# Designing a minibinder for a Mesorhizobium diguanylate cyclase

The target is a diguanylate cyclase from Mesorhizobium sp. L-8-10.

Target sequence: MTGLANRAQFEARIAEICQSGGTGGVLMLIDLDGFKKVNDTLGHAIGDECLIEIARRLSAVCQSAELVARIGGDEFAVLFGPGASLQKVEGIARRIVRVAEEPMKCSGRVFRVGASLGYAFAEQETPTAVFTRADRALYAAKATGRRTFSGPQRAPDRCLP

Starting binder: MSVREERAAQWEDFLRSGRGETFIWLMAKEQGLDPDEAVRRIMRELRERRAAGRVDPDPHEAAKEIVRRILRE

Backbone model:
């Protein structure tokens, strides 16, 4: 439906990266805000079009990602390889939130959703550990009022001046 | 609202979300379990606990407890 990777592909990819001794990289977890209301109010056909359009927008913003996946009904994940600065990651997160809230038009109806996003840098840790940190960041974004992002305030610091 | 109501909402979110299943899948794989089987087994048990009115501990900790029990079998 969306053309994105599925949850199984996401699970295999994140586990594989961590098992190969990889370091760095970024996991982003994304929930849509208001998607249930779209389904309830406008029907599942329009809800499906919403998911397809969000997938298109994510793919456009995340061209440098190693994986863009839909891992649930209105849940998405993005994996980036190592080397991204905090500034770049924050910029991508901000763009995702911004583009997700842009109005959609489907079958003559104009509507919108929002997105909440949490991200974390992988720091020589298990897939479960990095997933948990990204998930907690997502919770923080939701607690702030949704339609925003959260993540570490500083990239993993291994700079020894 | 109350701590119990907040915990119940946490449980409902975990049980309905793909992120809950992903958490279990990753954790089970890291522990050497068949992760697909673990997701089915652990989600079933978590749903049973919730249906019985349980909201403690939080669902992530409850899942970890079940994995620890399975590993002792």
């Amino acid at each position: 439906m969306t053309g994105l990777a599925n949850r199984a592909q996401f699970e295999a990819r994140i586990a594989e990266i961590c098992q190969s001794g990889g370091t760095g990289g970024v996991l982003m977890l994304i929930d849509l805000d208001g998607f249930k209301k779209v389904n309830d109010t406008l029907g599942h056909a329009i809800g499906d079009e919403c998911l397809i359009e969000i997938a298109r927008r994510l793919s456009a913003v995340c061209q440098s990602a190693e994986l863009v996946a839909r891992i649930g009904g209105d849940e998405f994940a993005v994996l980036f390889g190592p080397g991204a600065s905090l500034q770049k990651v924050e910029g991508i997160a901000r763009r995702i939130v911004r583009v997700a809230e842009e109005p959609m038009k489907c079958s003559g109806r104009v509507f919108r959703v929002g997105a909440s996003l949490g991200y974390a840098f992988a720091e020589q840790e298990t897939p479960t550990a990095v997933f948990t940190r990204a998930d907690r960041a997502l919770y923080a974004a939701k607690a702030t009022g949704r339609r925003t992002f959260s993540g570490p305030q500083r990239a993993p610091d291994r700079c020894l001046p | 609202m109350s701590v119990r109501e907040e915990r119940a909402a946490q449980w409902e979110d975990f049980l309905r979300s793909g992120r809950g299943e992903t958490f279990i899948w990753l954790m089970a794989k890291e522990q050497g379990l068949d992760p697909d089987e673990a997701v089915r087994r652990i989600m079933r048990e978590l749903r049973e606990r919730r249906a019985a009115g349980r909201v403690d501990p939080d669902p992530h900790e409850a899942a970890k407890e079940i994995v620890r029990r399975i590993l002792r079998e």

All structures and outcomes here are computed predictions of the interface, and none is a laboratory measurement.

## D13V and E30F

If the D13V/E30F variant were built, would it be expected to outbind the starting design? Probably not; it would fall short.

In binder helix 2, E30 hydrogen-bonds to the side chain and backbone of target T128. Phenylalanine packs against target E11, I14, P127 and T128 but cannot make those bonds, which may explain the drop. Position 13 in helix 1, previously without a steady contact, now grazes target Y139 and could share the blame. The starting design remains the current lead.

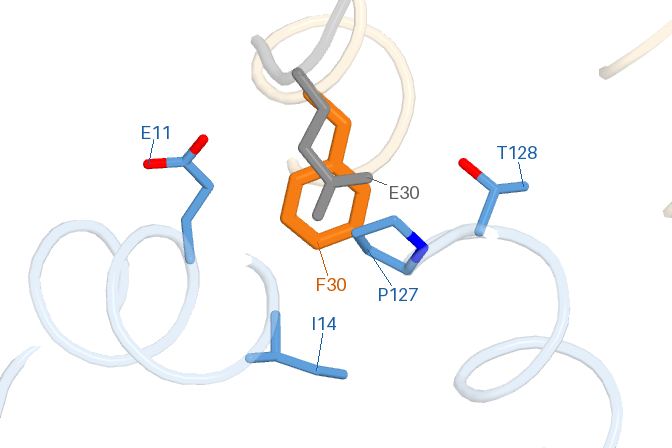
E30F near target E11, I14, P127 and T128, with the old binder laid onto the new pose and the old side chain gray, the new one orange and target residues blue. In every panel, a dashed line is a polar contact in that particular model; the text goes by what most predictions agree on, which may be fewer bonds.

## R19D and M27H

Could R19D with M27H boost affinity for the target? No, predicted binding falls sharply, and the pair is dropped.

Both sit in binder helix 2, where R19 forms salt bridges with target D31, E75 and D135, and M27 makes a backbone hydrogen bond to target T128. The variant cannot be placed reliably on the target. An aspartate facing an acidic cluster is the likely culprit, though M27H may contribute.

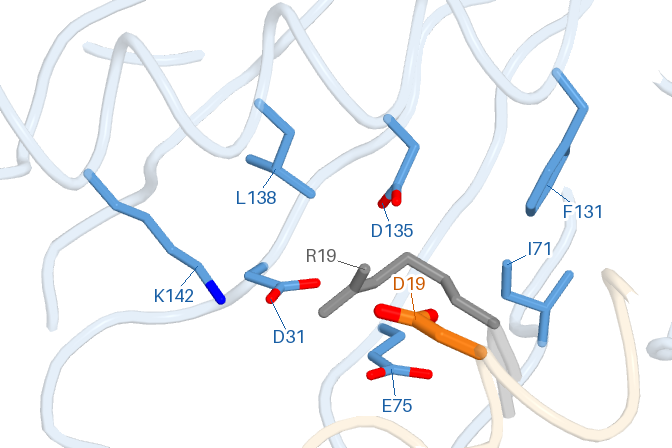
R19D laid onto the earlier design's pose, among target D31, E75, D135 and their neighbors.

## K29Q

Which way does predicted binding move for K29Q? Neither way, so the current lead stands.

Neither lysine nor glutamine holds a steady target contact at this helix 2 position, so the lost charge seems to matter little.

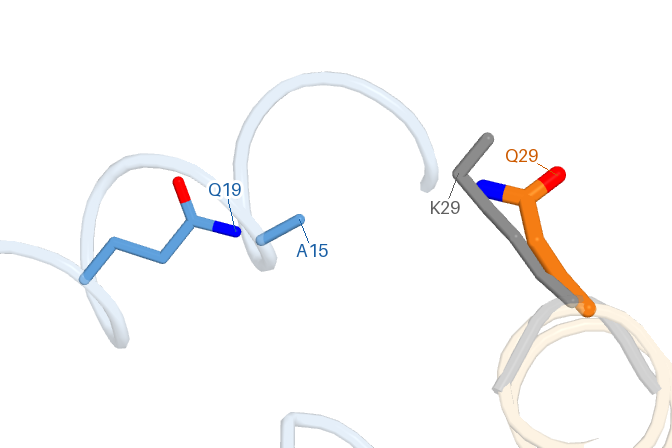
K29Q shown with target A15 and Q19.

## R19H

Would an R19H variant be expected to beat the current lead? Probably not; it would bind less well, so arginine stays.

Histidine hydrogen-bonds to target D31 and D135 and packs against I71, E75 and F131, but arginine's salt bridges are gone. Since this mutation stands alone, it suggests that the acidic pocket prefers a long, positive side chain to a shorter, mostly neutral one.

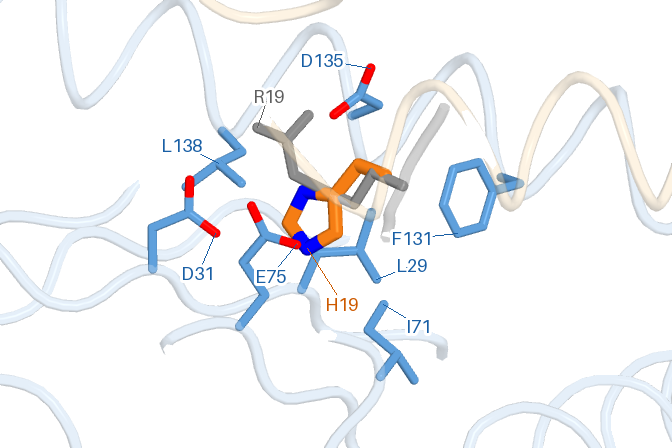
R19H among target D31, I71, E75, F131 and D135.

## E21D and F23Y

Could E21D with F23Y strengthen binding? No, it is predicted to stay level, and neither mutation is kept.

Both are conservative changes in binder helix 2. Aspartate retains glutamate's salt bridge to target R7. Tyrosine rests on target T128, as phenylalanine does, and also reaches F131, with no evident benefit.

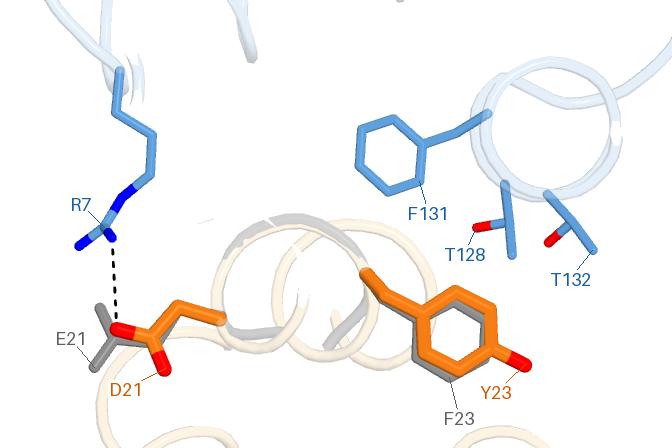
F23Y and E21D with target R7, T128, F131 and T132.

## L26F and M27F

In which direction do L26F and M27F shift predicted binding? Downward, so both are discarded.

Binder L26, in helix 2, lies against target I14, P127, T128 and F131. Phenylalanine keeps these partners and adds F10 and E11, while binder F27 retains the backbone hydrogen bond to target T128 and packs there too. Binder E30, however, loses its packing on that threonine. The neighboring rings may crowd the surface, although the contacts do not clearly explain the decline.

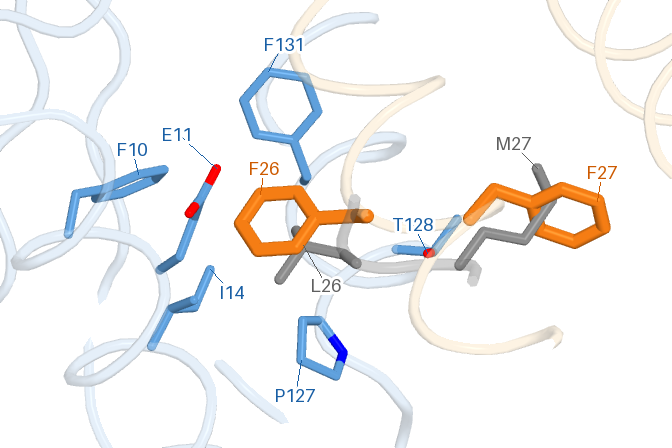
L26F and M27F beside target F10, E11, I14, P127, T128 and F131.

## E21G

If E21G were made, would it be expected to outperform the current lead? Probably not; they would be even, and E21 stays.

Glycine gives up the salt bridge to target R7 and only brushes that residue. The ion pair appears dispensable, perhaps because water competes for both charges.

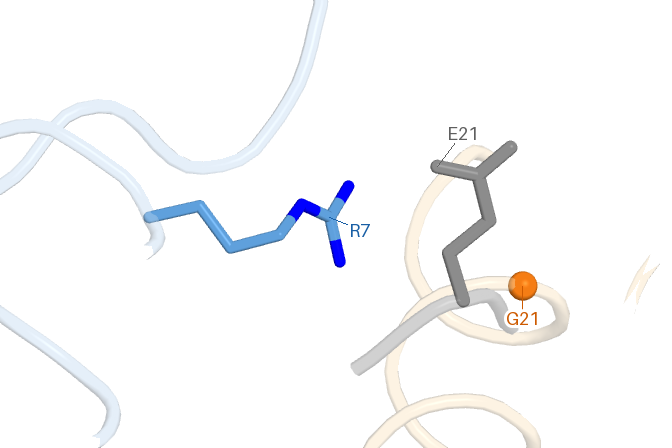
E21G next to target R7.

## T22R and H60N

Could T22R with H60N improve affinity? No, the prediction is far weaker binding, and both are set aside.

Binder T22, in helix 2, packs against target F10 and F131, while H60 in helix 4 only skims target D135. The variant finds no dependable binding position. A long, charged arginine plausibly fits poorly against those aromatic rings, but its effect cannot be separated from that of H60N.

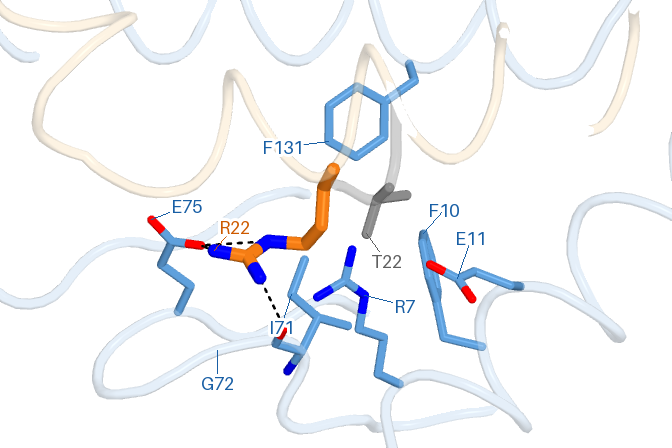
T22R with target R7, F10, I71, F131 and nearby residues.

## T22I

Where does T22I take predicted binding? Upward, making this variant the current lead.

Isoleucine keeps threonine's contacts with target F10 and F131 and extends to R7 and I71. It is branched like threonine, but larger and fully nonpolar, so it probably fills this hydrophobic patch better. The gain comes even though binder R19 loses its backbone hydrogen bond to target E75.

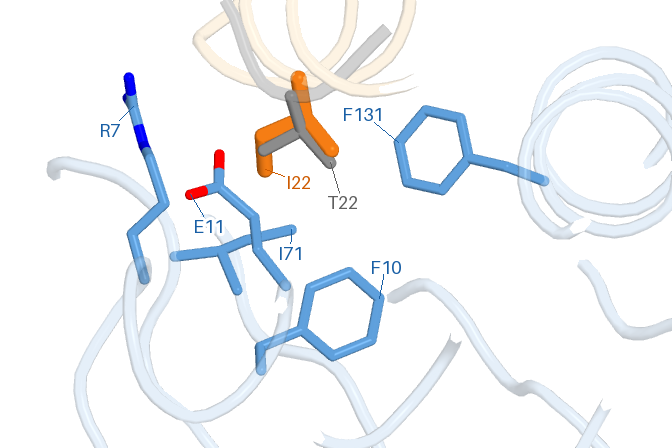
T22I among target R7, F10, E11, I71 and F131.

## Q10W

Would Q10W be expected to bind more tightly than the current lead? Probably not; the two are about equal, so Q10 is retained.

In binder helix 1, Q10 packs against target Y139. Tryptophan does the same and also touches target R136, but the broader contact brings no apparent advantage.

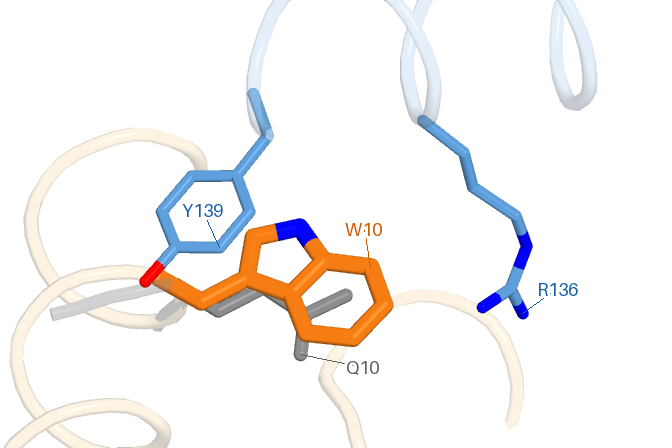
Q10W beside target R136 and Y139.

## A9G and W25H

Could A9G with W25H raise affinity? Yes, predicted binding improves, and both enter the current lead.

In binder helix 2, W25 only packs against target E11, whereas histidine packs and adds a hydrogen bond, a sensible match for a carboxylate. In helix 1, glycine loosens the contact that A9 has with target Y139. Binder L26 trades target T128 for E11, and binder H60 settles against target D135. The new hydrogen bond is an appealing explanation, but neither mutation is tested alone.

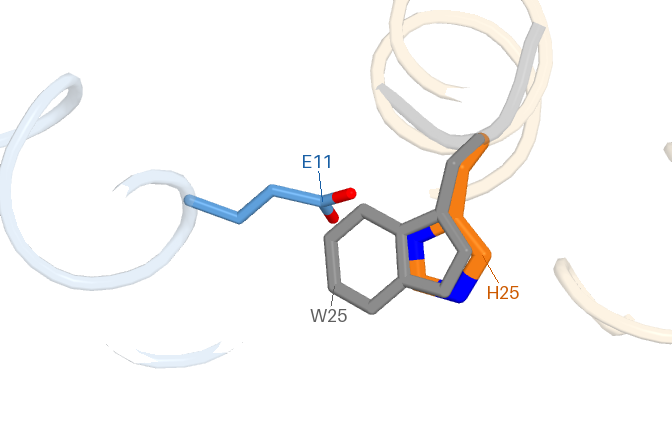
W25H next to target E11.

## R19H and H25K

What happens to predicted binding with R19H and H25K? It deteriorates, and the current lead is unchanged.

Binder H19 again offers hydrogen bonds to target D31 and D135 in place of salt bridges. Binder K25, despite its complementary charge, loses the hydrogen bond to target E11 and hardly meets it. R19H is unfavorable by itself in the earlier variant, so the cost of H25K remains uncertain.

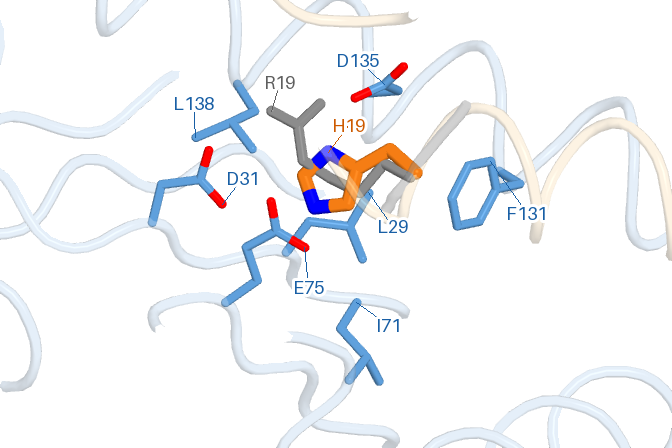
R19H with target L29, D31, E75, F131, D135 and L138.

## E6R and G18A

If the E6R/G18A variant were built, would it be expected to beat the current lead? Most likely, yes, and it takes over that role.

Binder position 6, in helix 1, keeps its backbone hydrogen bond to target Y139, and position 18, in helix 2, keeps its own to target E75. Binder R19 regains a backbone hydrogen bond to E75 as well. Alanine favors helices more than glycine does and may steady this segment, but the credit belongs to the pair.

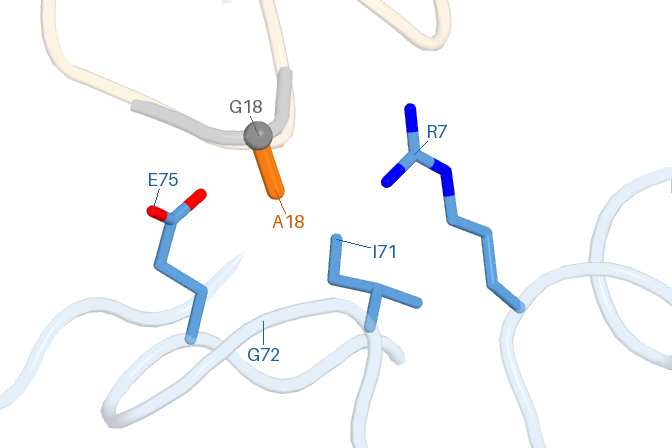
G18A near target R7, I71, G72 and E75.

## G9V and D13Q

Could G9V with D13Q tighten binding? No, they are predicted to weaken it and are not carried forward.

Both lie in binder helix 1. D13 now forms a salt bridge with target K142 and packs on Y139, though it sits near the like-charged D31 and D135. Glutamine removes that repulsion along with the salt bridge, and merely rests on K142. Binder V9 loses glycine's faint touch on target Y139, and binder Q10 loses a backbone hydrogen bond to the same tyrosine. Either mutation could be loosening this helix's hold.

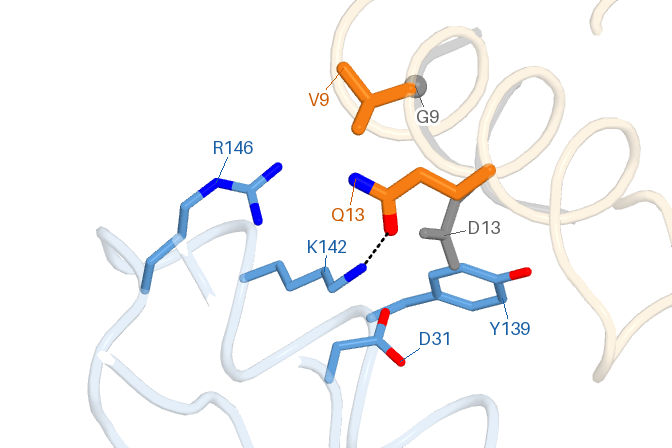
D13Q and G9V with target D31, Y139, K142 and R146.

## L26H

Which way does L26H move predicted binding? Steeply downward, so leucine stays.

In the current lead, L26 packs against target E11, P127 and F131. Histidine keeps the first two but loses F131, while binder H25 and E30 lose their packing on target E11 and T128, respectively. A polar ring seems a poor substitute for leucine on this largely nonpolar patch.

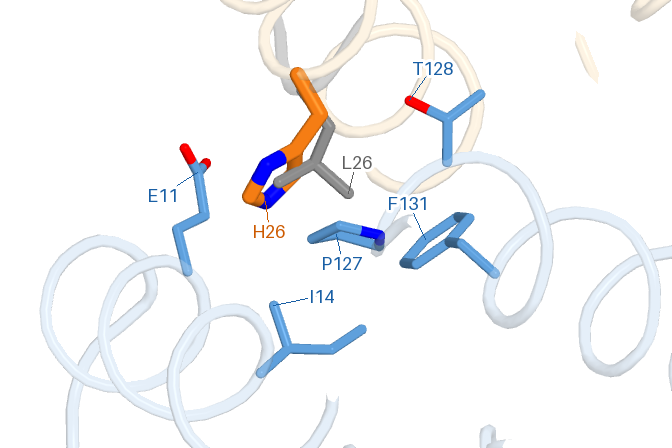
L26H beside target E11, I14, P127, T128 and F131.

## E21W and L26Q

Would E21W with L26Q be expected to surpass the current lead? Probably not; the variant falls short and is dropped.

Binder W21 replaces the salt bridge to target R7 with packing. Binder Q26 retains only target P127, and binder M27 loses its backbone hydrogen bond to target T128. Because position 21 tolerates glycine while position 26 suffers with histidine, the polar glutamine is the likelier cause.

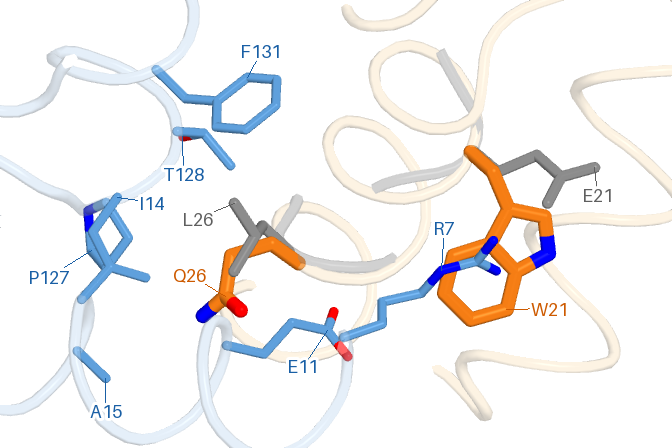
L26Q and E21W with target R7, E11, P127, T128 and F131.

## Q10T and E30F

Could Q10T with E30F enhance affinity? No, predicted binding drops a long way, and neither is adopted.

Binder T10 has no steady contact, giving up glutamine's packing and backbone hydrogen bond to target Y139. Binder R6 loses its bond to that tyrosine too. Meanwhile, binder F30 forfeits the hydrogen bonds to target T128 and touches only T126. Weakening both helices' anchors at once may account for the size of the loss.

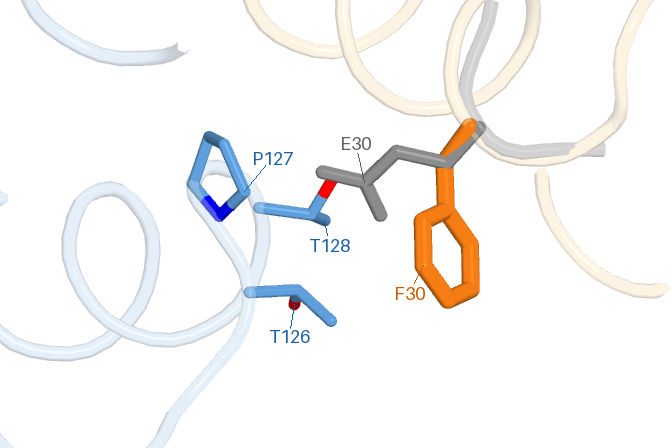
E30F near target T126, P127 and T128.

## F14A and S17N

How does predicted binding respond to F14A and S17N? It declines sharply, leaving the current lead in place.

Binder F14, in helix 1, only grazes target D135, and alanine makes no steady contact. In the following loop, serine and asparagine both just brush target E75. These small differences explain little, but binder R6 and Q10 both lose their backbone hydrogen bonds to target Y139. Perhaps F14 supports the binder's fold, or S17 shapes the turn, in a way that positions helix 1.

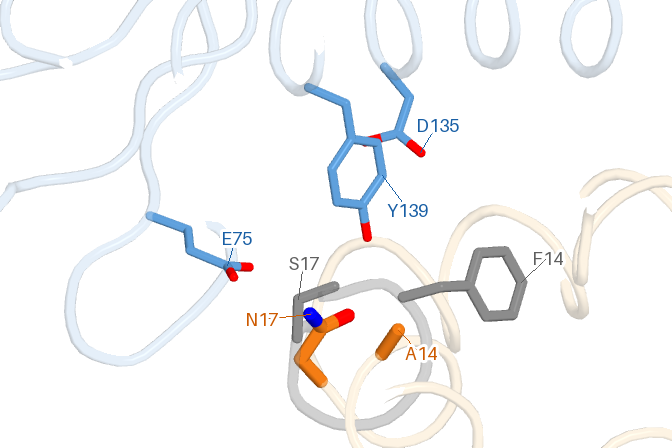
S17N and F14A with target E75, D135 and Y139.

## F23A

If F23A were made, would it be expected to outbind the current lead? Most likely, yes, and it becomes the new lead.

Binder F23 packs against target T128 and F131, while alanine touches only F131. Binder M27 now packs on target T128, and binder H60 gains a hydrogen bond to target T132. Removing the ring may let the surrounding residues seat more closely.

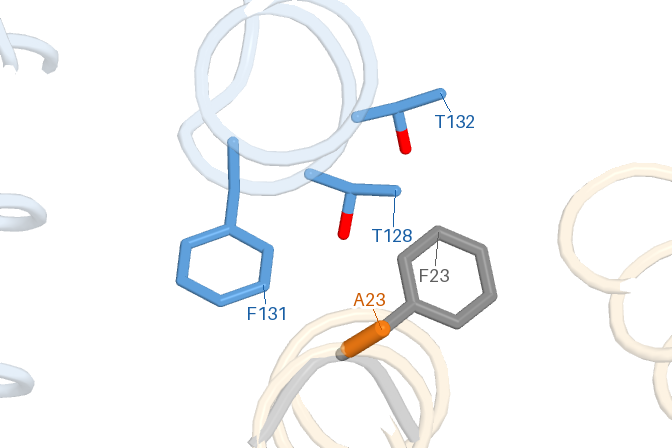
F23A beside target T128, F131 and T132.

## The resulting design

The best design overall carries E6R, A9G, G18A, T22I, F23A and W25H. It is predicted to bind far better than the starting design, with a confidently modelled interface.

Its sequence is: MSVRERRAGQWEDFLRSARGEIAIHLMAKEQGLDPDEAVRRIMRELRERRAAGRVDPDPHEAAKEIVRRILRE

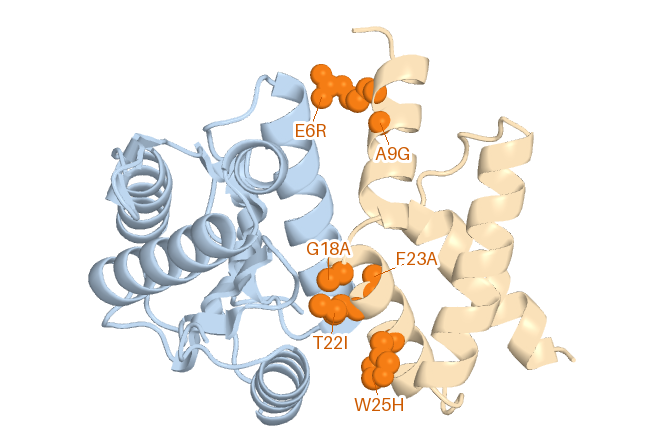
The whole final complex, with the target pale blue, the binder pale orange and side chains that differ from the start as orange spheres.

## What this target wants from a binder

The predictions favor an interface centered on binder helix 2. Position 19 needs arginine to meet target D31, E75 and D135; histidine does less well, and an acid is best avoided. Around target F131, they favor isoleucine at binder position 22, a small alanine at 23 and leucine at 26. Polar side chains at 26 fare poorly, as do the paired variants with arginine at 22 or phenylalanines at 26 and 27.

Toward the end of that helix, the favored designs hydrogen-bond to target E11 through binder H25 and to target T128 through binder E30, though neither position is tested alone. Binder positions 21 and 29 tolerate the changes made to them individually.

Helix 1 contributes backbone hydrogen bonds from binder R6 and Q10 to target Y139, and a salt bridge from binder D13 to target K142. Variants that lose those bonds are predicted to bind more weakly, so binder F14 and S17 are worth preserving despite their slight direct contact. On the other flank, binder H60 hydrogen-bonds to target T132 and D135, and binder D58 and E61 pair with target R136, though their individual value is unknown. Throughout, the predictions favor matched chemistry and a close fit, and adding aromatic bulk brings no gain in any variant tried.